# A nanobody against a DUF952 domain-containing protein

The binder covers a short helical stretch, rich in acidic residues, and the neighbouring loops of a DUF952 domain-containing protein from the Terrabacteria group. Every structure here, and every rise or fall in binding, is a computational estimate rather than a measurement.

Target: MSVATGPAADERVTYLHLVPEPVWRANQREEYFPEAFDREGFIHCTIGDAELIAAANRFYVEDPRSFLVLTLDPARITSPVTIEDPRSVFPHIFGPLNRDAVIGTRRMSRDAGGTFLSIEPAGPMEQ

Starting nanobody: EVQLQASGGGLVQAGGSLRLSCAASGSDFFVFIMAWYRQSPGKERELVAKSRIHGTEYADSVKGRFTISNDAAKNTVDLQMNSLKPEDTAVYYCNAGVILYRGRTVKPEEVWGQGTQVTVSS

Predicted structure:
């Protein structure tokens, strides 16, 4: 049994982070801190789209801003990560998020009432 | 495990200036908030200035006169106090929000330093 480090160390798994678009766009530094970091001292993540959508609807329905979903490569995250929840789907990053850990950005879709519906698929792979 | 040391206090004439410094020391920690509080005899401790990741805040009584600044490389926060008044006389305490890395476990904590006396004479 792994102590304090469920799937957080599995490099095949990606972490997702929900961020208001204005917050992400305003960050031009190499390191990112979410708004709640000043209060909580860590960064909330989820594993899996369904868990992210559920969290968005639980906590952010009343927030009218557009939201982005950051896809993170756990192997690139330089700050310590723990997963202490019983289902091992809520990684917490204890420190700044280095920007090069972000390997993709998707967009949350919402209905007129603010309910989060889906995460836009990744775009074509061509660059 | 993390200790805060405030320094720079002293006696100064009204209208003068002082610079306080607060240094965090210890092993395996990260500081994400530093703040200065003050306490006069018989009064409650009050916030003077706070340096957060997403901004700074000041008590109304010190705005325009005091400036908080930090040096992340040194884990220090300074409070530049200009145009000092007798009402600024107090013990000044630094306070920090820190993340402690205890082997494989991690948690946020609040830490207080010992105070430094500032006395402003008229």
């Amino acid at each position: 049994m792994s102590v304090a480090t469920g799937p957080a160390a599995d490099e095949r798994v990606t972490y997702l982070h929900l961020v208001p678009e204005p917050v992400w766009r305003a960050n031009q530094r190499e390191e990112y801190f979410p708004e709640a970091f000043d209060r909580e001292g860590f960064i909330h993540c989820t594993i899996g789209d369904a868990e992210l959508i559920a969290a968005a609807n639980r906590f952010y329905v009343e927030d009218p801003r557009s939201f982005l979903v950051l896809t993170l490569d756990p192997a690139r995250i330089t700050s310590p990560v723990t997963i202490e929840d019983p289902r091992s789907v809520f990684p917490h990053i204890f420190g700044p998020l280095n920007r090069d850990a972000v390997i993709g950005t998707r967009r949350m879709s919402r209905d007129a009432g603010g309910t989060f519906l889906s995460i836009e698929p990744a775009g074509p792979m061509e660059q | 495990e993390v200790q805060l040391q405030a320094s720079g206090g002293g006696l100064v004439q009204a209208g003068g200036s002082l610079r306080l410094s607060c240094a965090a020391s210890g092993s395996d920690f990260f500081v994400f908030i530093m703040a200065w509080y003050r306490q006069s005899p018989g009064k409650e401790r009050e916030l003077v200035a706070k340096s957060r990741i997403h901004g700074t805040e000041y008590a109304d009584s010190v705005k325009g006169r005091f400036t908080i600044s930090n040096d992340a490389a040194k884990n220090t926060v300074d409070l530049q106090m200009n145009s000092l008044k007798p009402e600024d006389t107090a013990v000044y305490y630094c306070n920090a929000g820190v993340i402690l890395y205890r082997g494989r476990t991690v948690k946020p904590e609040e830490v207080w330093g010992q105070g430094t006396q500032v006395t402003v004479s008229s």

Numbering runs sequentially along each chain, without an antibody scheme. All changes are in the binder, and each variant is compared with the template, the best design so far.

## The three binding loops

Is R104L a change I'd regret ordering? Probably; predicted binding gets worse. The binder's Arg104, in CDR3, has no steady target contact, yet the leucine variant finds no reliable pose. The contacts don't explain why.

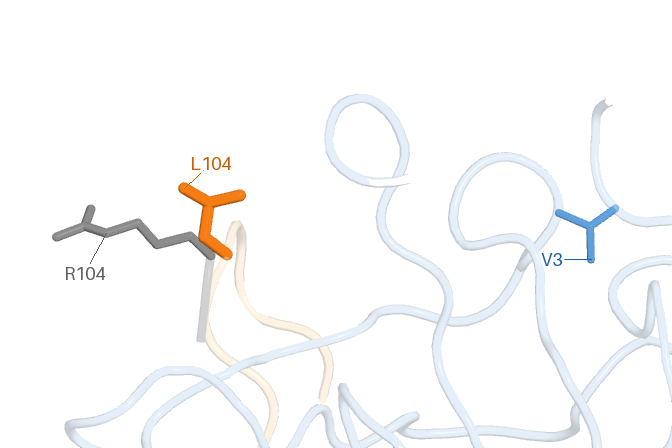
R104L near target Val3, with the old side chain gray, the new one orange and target residues blue. Dashes in these pictures mark polar contacts in a single prediction; a bond that most other predictions lack is treated as absent in the text.

Which binds more strongly, the template or the variant with H54W and P108K? The template, by a wide predicted margin. In CDR2, His54 hydrogen-bonds to the target's Asp38 and Phe33 backbone, while CDR3's Pro108 grazes target Phe94. The variant's placement is uncertain. Tryptophan may be too bulky, but the changes can't be separated.

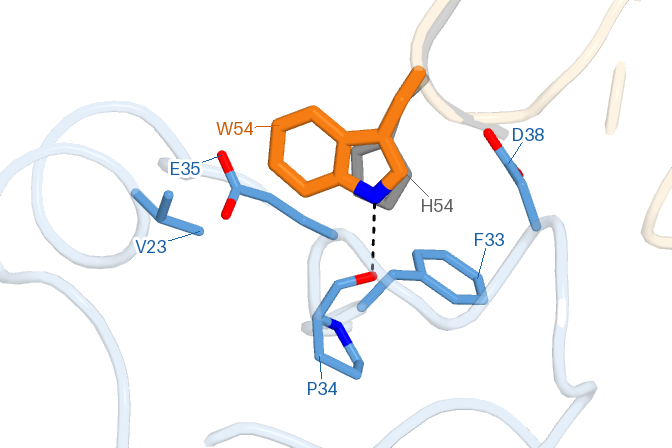
H54W with target Phe33, Glu35 and Asp38.

Are F30M, G97K and Y101R together a gain or a loss? A predicted loss. CDR1's Phe30 rests on target Phe33, Phe37 and Pro96. In CDR3, Gly97 has no steady partner, and Tyr101 lies against target Pro80 and hydrogen-bonds to the Phe94 backbone. With no trustworthy pose for the variant, the cause stays open.

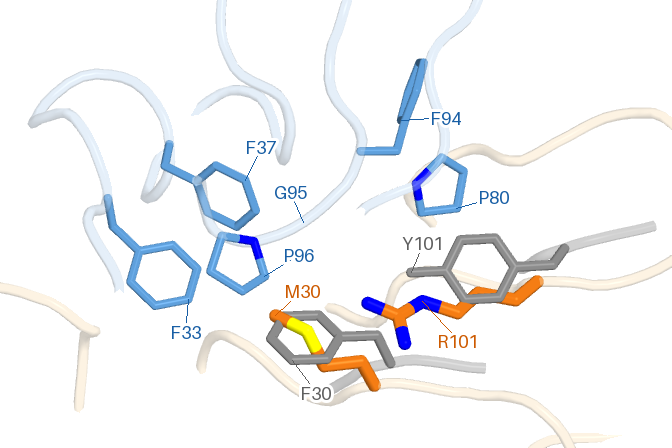
F30M and Y101R with target Phe33, Phe37, Pro80, Phe94 and Pro96.

Would I regret ordering F30M with I33G? No, predicted binding improves greatly. Met30 keeps the phenylalanine's three hydrophobic partners. Also in CDR1, Ile33 only brushes target Asp38, and glycine gives that up. The binder's Phe32 and Pro108 now reach target Glu40, and its Ile53 reaches Phe37. A flexible methionine and a missing side chain may allow a closer fit, though neither earns the credit alone. This variant becomes the template.

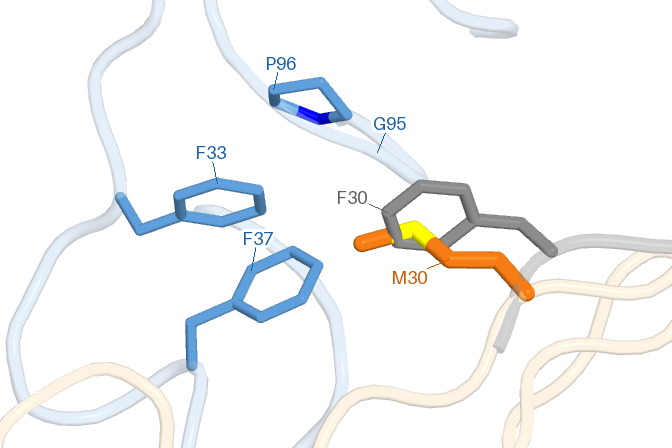
F30M with target Phe33, Phe37 and Pro96.

## CDR2 and CDR3 around the helix

How does H54K with R104Y rank against the template? The template is predicted to be far stronger. Arg104 has no stable contact to lose, but His54 sits against target Phe33, Pro34, Glu35 and Asp38. The variant has no dependable pose, suggesting that a positive charge alone may not replace the ring, even beside two acids.

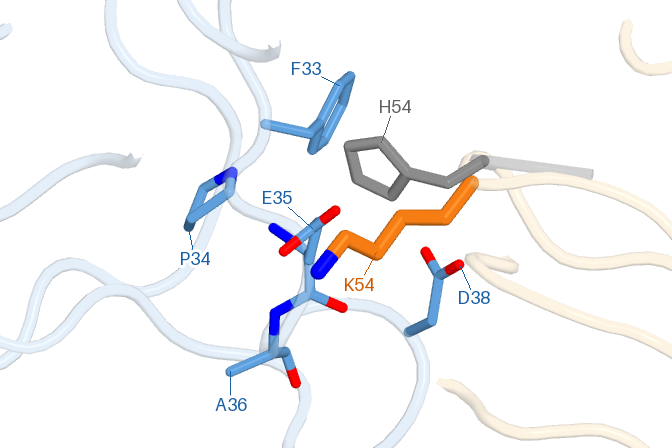
H54K, laid onto the earlier design's pose, with target Phe33, Glu35 and Asp38.

Does Y101R alone help or hurt? It is predicted to hurt badly. Arginine loses the tyrosine's hydrogen bond to the target's Phe94 backbone and hardly reaches Pro80. The pose shifts, parting the binder's Met30 from target Phe37 and its Pro108 from Gly41. The rigid phenol seems to supply packing and bond geometry that a flexible, charged chain cannot.

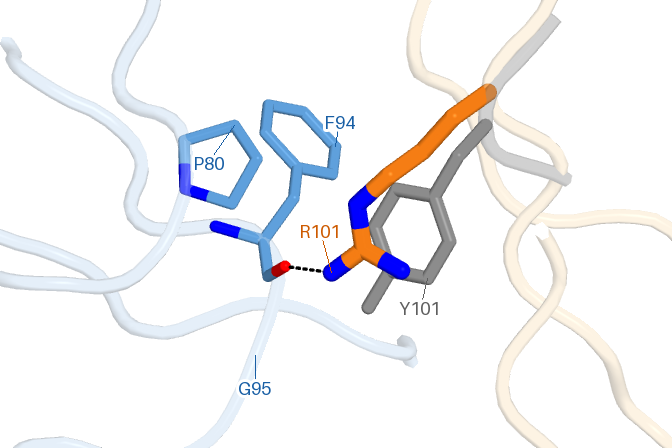
Y101R with target Pro80, Phe94 and Gly95.

Would I regret I53V with P108R? Probably; modelled binding falls sharply. Ile53 leans on target Phe33 and Phe37, and Pro108 on Glu40, Gly41 and Phe94. The variant can't be placed reliably. Valine shortens one hydrophobic contact and arginine puts charge into another; either could be responsible.

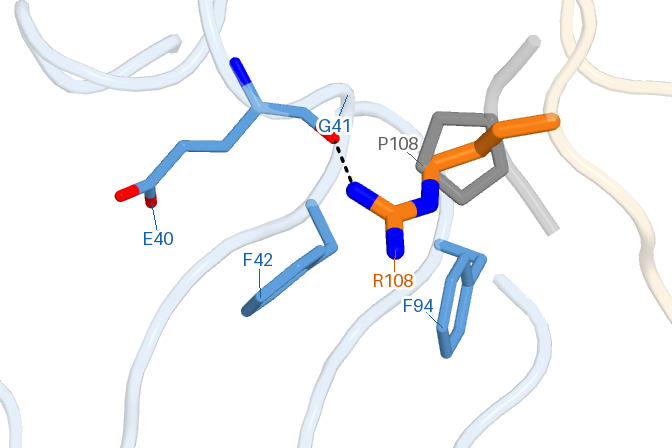
P108R with target Glu40, Gly41 and Phe94.

Which is stronger, the template or H54N with R104L? The template, predicted to lead by far. Asparagine can hydrogen-bond but lacks the ring that His54 lays against target Phe33. No convincing pose emerges, though R104L is already unfavorable alone in the starting design and may contribute.

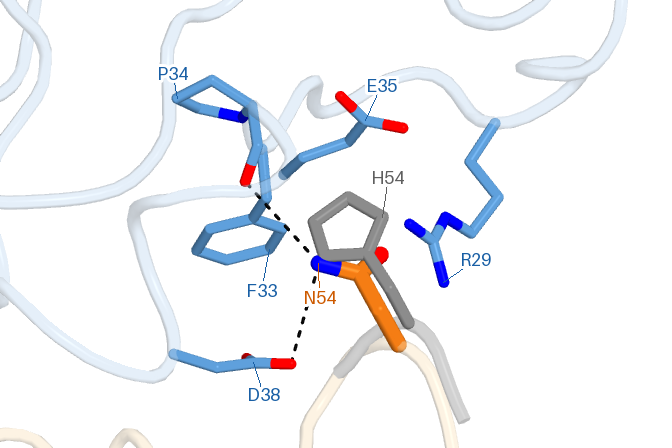
H54N with target Phe33, Glu35 and Asp38.

Is P108K by itself a gain or a loss? A large predicted loss. Lysine hydrogen-bonds to the target's Glu40 backbone, and His54 adds a bond to the Pro34 backbone. However, position 108 leaves target Phe94, and the binder's Phe32 leaves Glu40. Proline's compact, nonpolar ring, which also stiffens the loop, appears worth more than the new bonds.

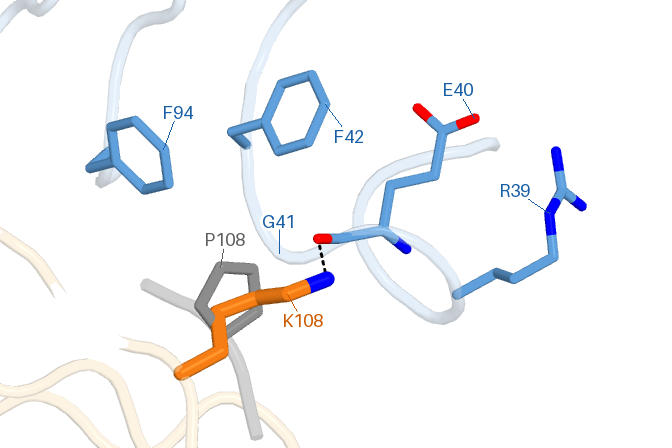
P108K with target Glu40, Gly41 and Phe94.

Is G97K alone an order I'd regret? No, predicted binding improves. Where glycine has no steady contact, lysine lightly touches target Asp38 and Arg39, although the binder's Pro108 loses Glu40. Such faint contact explains little, but a positive charge may suit this mostly acidic stretch. The change joins the template.

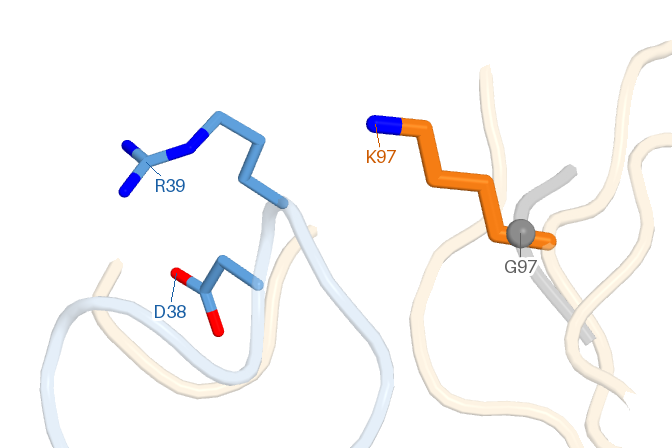
G97K with target Asp38 and Arg39.

## The surfaces around target Asp38 and Phe94

Where does H54Y with I99L rank? Far below the template in predicted binding. Tyr54 keeps the bond to the target's Phe33 backbone and reaches Val23, but loses all contact with Asp38. In CDR3, Leu99 holds target Phe94 while trading Phe37 for Gly41, which Pro108 loses. The missing Asp38 bonds are a plausible cause, though not an isolated one.

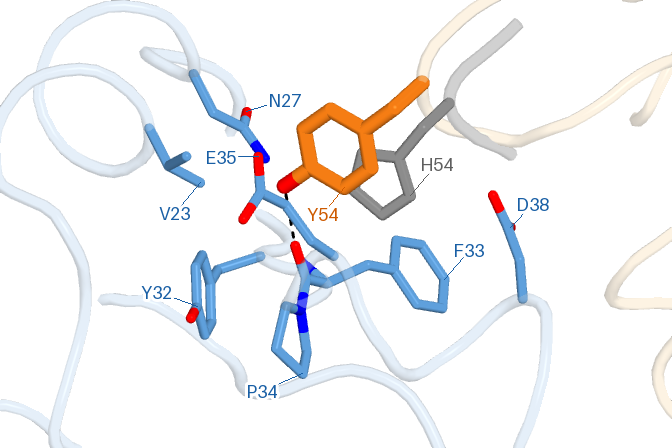
H54Y with target Val23, Phe33, Glu35 and Asp38.

Do R52Y, K97R and Y101H add up to a gain or a loss? A loss, by prediction. CDR2's Tyr52 touches target Asp38 as arginine does, without the complementary charge. Arg97 gains a hydrogen bond to the Arg39 backbone, while His101 keeps Pro80 but drops the bond to Phe94. The binder's Phe32 also loses Glu40, and its Ile53 loses Phe37. The new bond apparently can't offset all this.

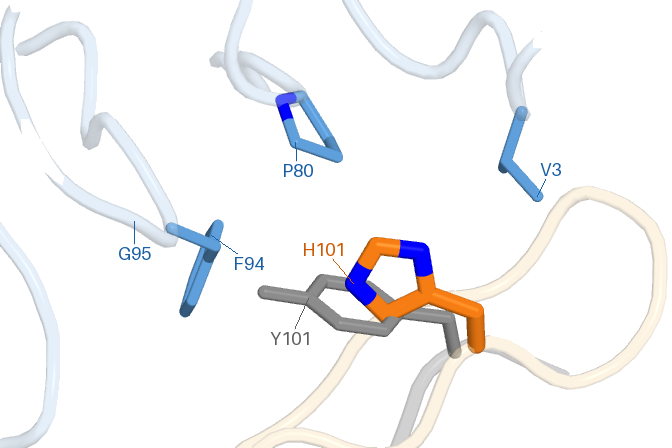
Y101H with target Pro80, Phe94 and Gly95.

Would I regret F32S with H54K? Probably; predicted binding is much worse. The binder's Phe32 spans target Phe37, Asp38, Glu40 and Gly41, a surface serine is too small to cover, and lysine removes the His54 ring. No reliable pose remains to show which matters more.

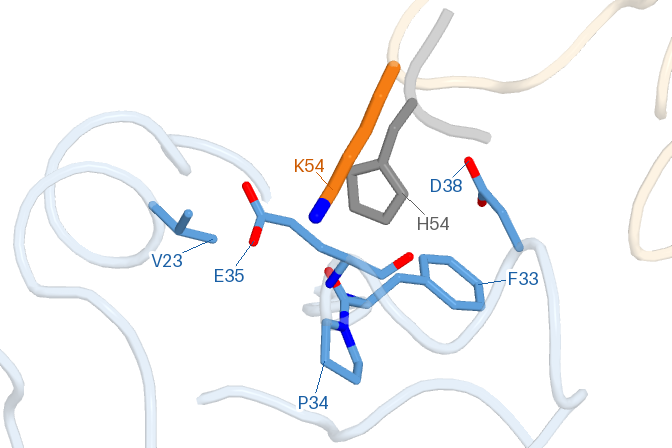
H54K, laid onto the earlier design's pose, with target Phe33, Glu35 and Asp38.

Which binds better, the template or the variant with F32N, I53N and I99L? The template is expected to, by a long way. All three original side chains touch target Phe37. Making two polar and reshaping the third plausibly breaks up that hydrophobic cluster, though the variant's pose is too uncertain to confirm it.

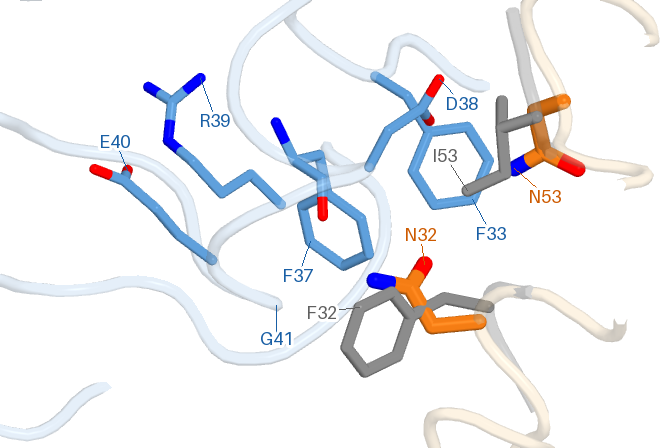
F32N and I53N, laid onto the earlier design's pose, with target Phe33, Phe37 and Asp38.

Is H54S with Y101E a step forward or back? A long step back in predicted binding. Ser54 keeps a hydrogen bond to target Asp38 but loses Phe33 and Glu35. Glu101 only skims Pro80 and makes no bond to Phe94. The binder's Met30 also slips off Phe33, and its Pro108 off Gly41. Polar groups seem poor substitutes for these two rings.

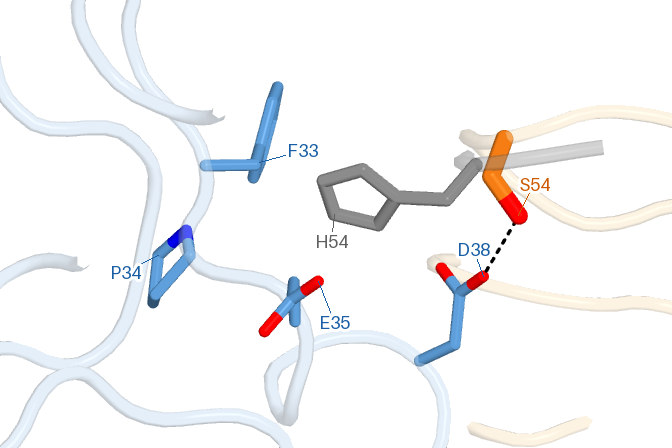
H54S with target Phe33, Glu35 and Asp38.

## CDR3 and its neighbouring loops

Would ordering R52H, I99F and P108R be a mistake? Probably; computed binding drops steeply. Arg52 lies against target Asp38, Ile99 against Phe37 and Phe94, and Pro108 against Gly41 and Phe94. The variant has no credible pose. Reduced charge at 52, crowding at 99 or loss of the proline could each contribute.

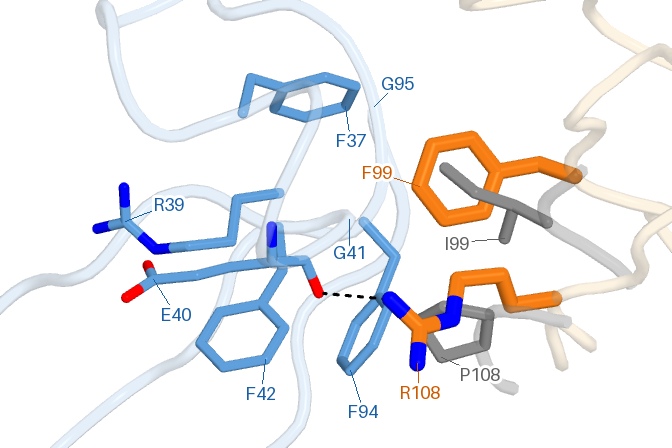
I99F and P108R with target Phe37, Gly41 and Phe94.

How does the variant with D28N, R102S and T105S compare with the template? It is predicted to bind more strongly. Neither position 28 in CDR1 nor 102 and 105 in CDR3 holds a steady target contact, before or after. The binder's Tyr101 does gain packing against target Phe94, perhaps through a subtle change in loop shape. All three changes are kept.

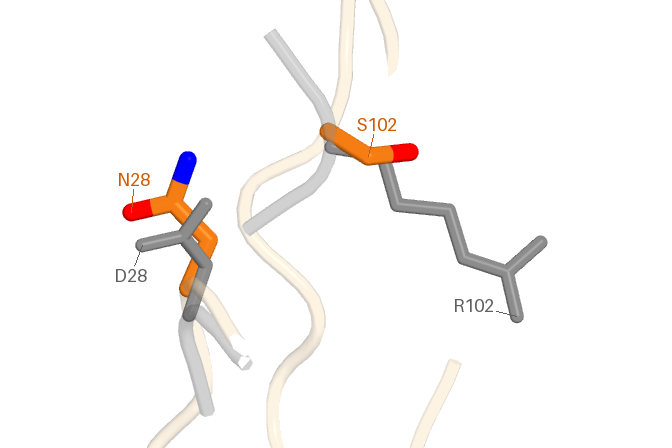
D28N and R102S, with no target residue close enough to be drawn.

## What this target wants from a binder

That last variant is the best overall. It carries D28N, F30M, I33G, G97K, R102S and T105S, has a confidently modelled interface, and is predicted to bind far better than the starting nanobody.

Final sequence: EVQLQASGGGLVQAGGSLRLSCAASGSNFMVFGMAWYRQSPGKERELVAKSRIHGTEYADSVKGRFTISNDAAKNTVDLQMNSLKPEDTAVYYCNAKVILYSGRSVKPEEVWGQGTQVTVSS

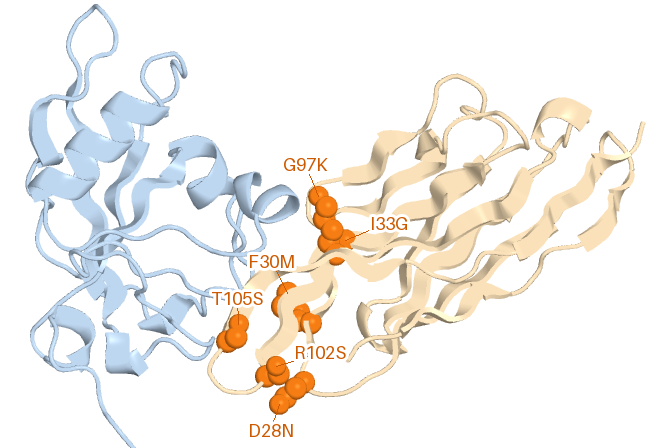
The whole final complex, with the target pale blue, the binder pale orange and side chains that differ from the start as orange spheres.

The predictions favor hydrophobic cover for the target's Phe33, Phe37 and Phe94, supplied by the binder's Met30, Phe32, Ile53, Ile99, Val106 and Pro108. They also favor two rings that both pack and hydrogen-bond: His54, joining target Asp38 and the Phe33 backbone, and Tyr101, lying on Pro80 and bonding to the Phe94 backbone. Arg52 and Lys97 place positive charge near target Asp38.

The clearest things to avoid are arginine at binder position 101, lysine at 108 and, less severely, leucine at 104, each unfavorable on its own. Every variant replacing His54 or putting a polar residue at 32 also fares far worse, though always alongside other changes. The predicted gains come from preserving the core contacts while adjusting the positions around them.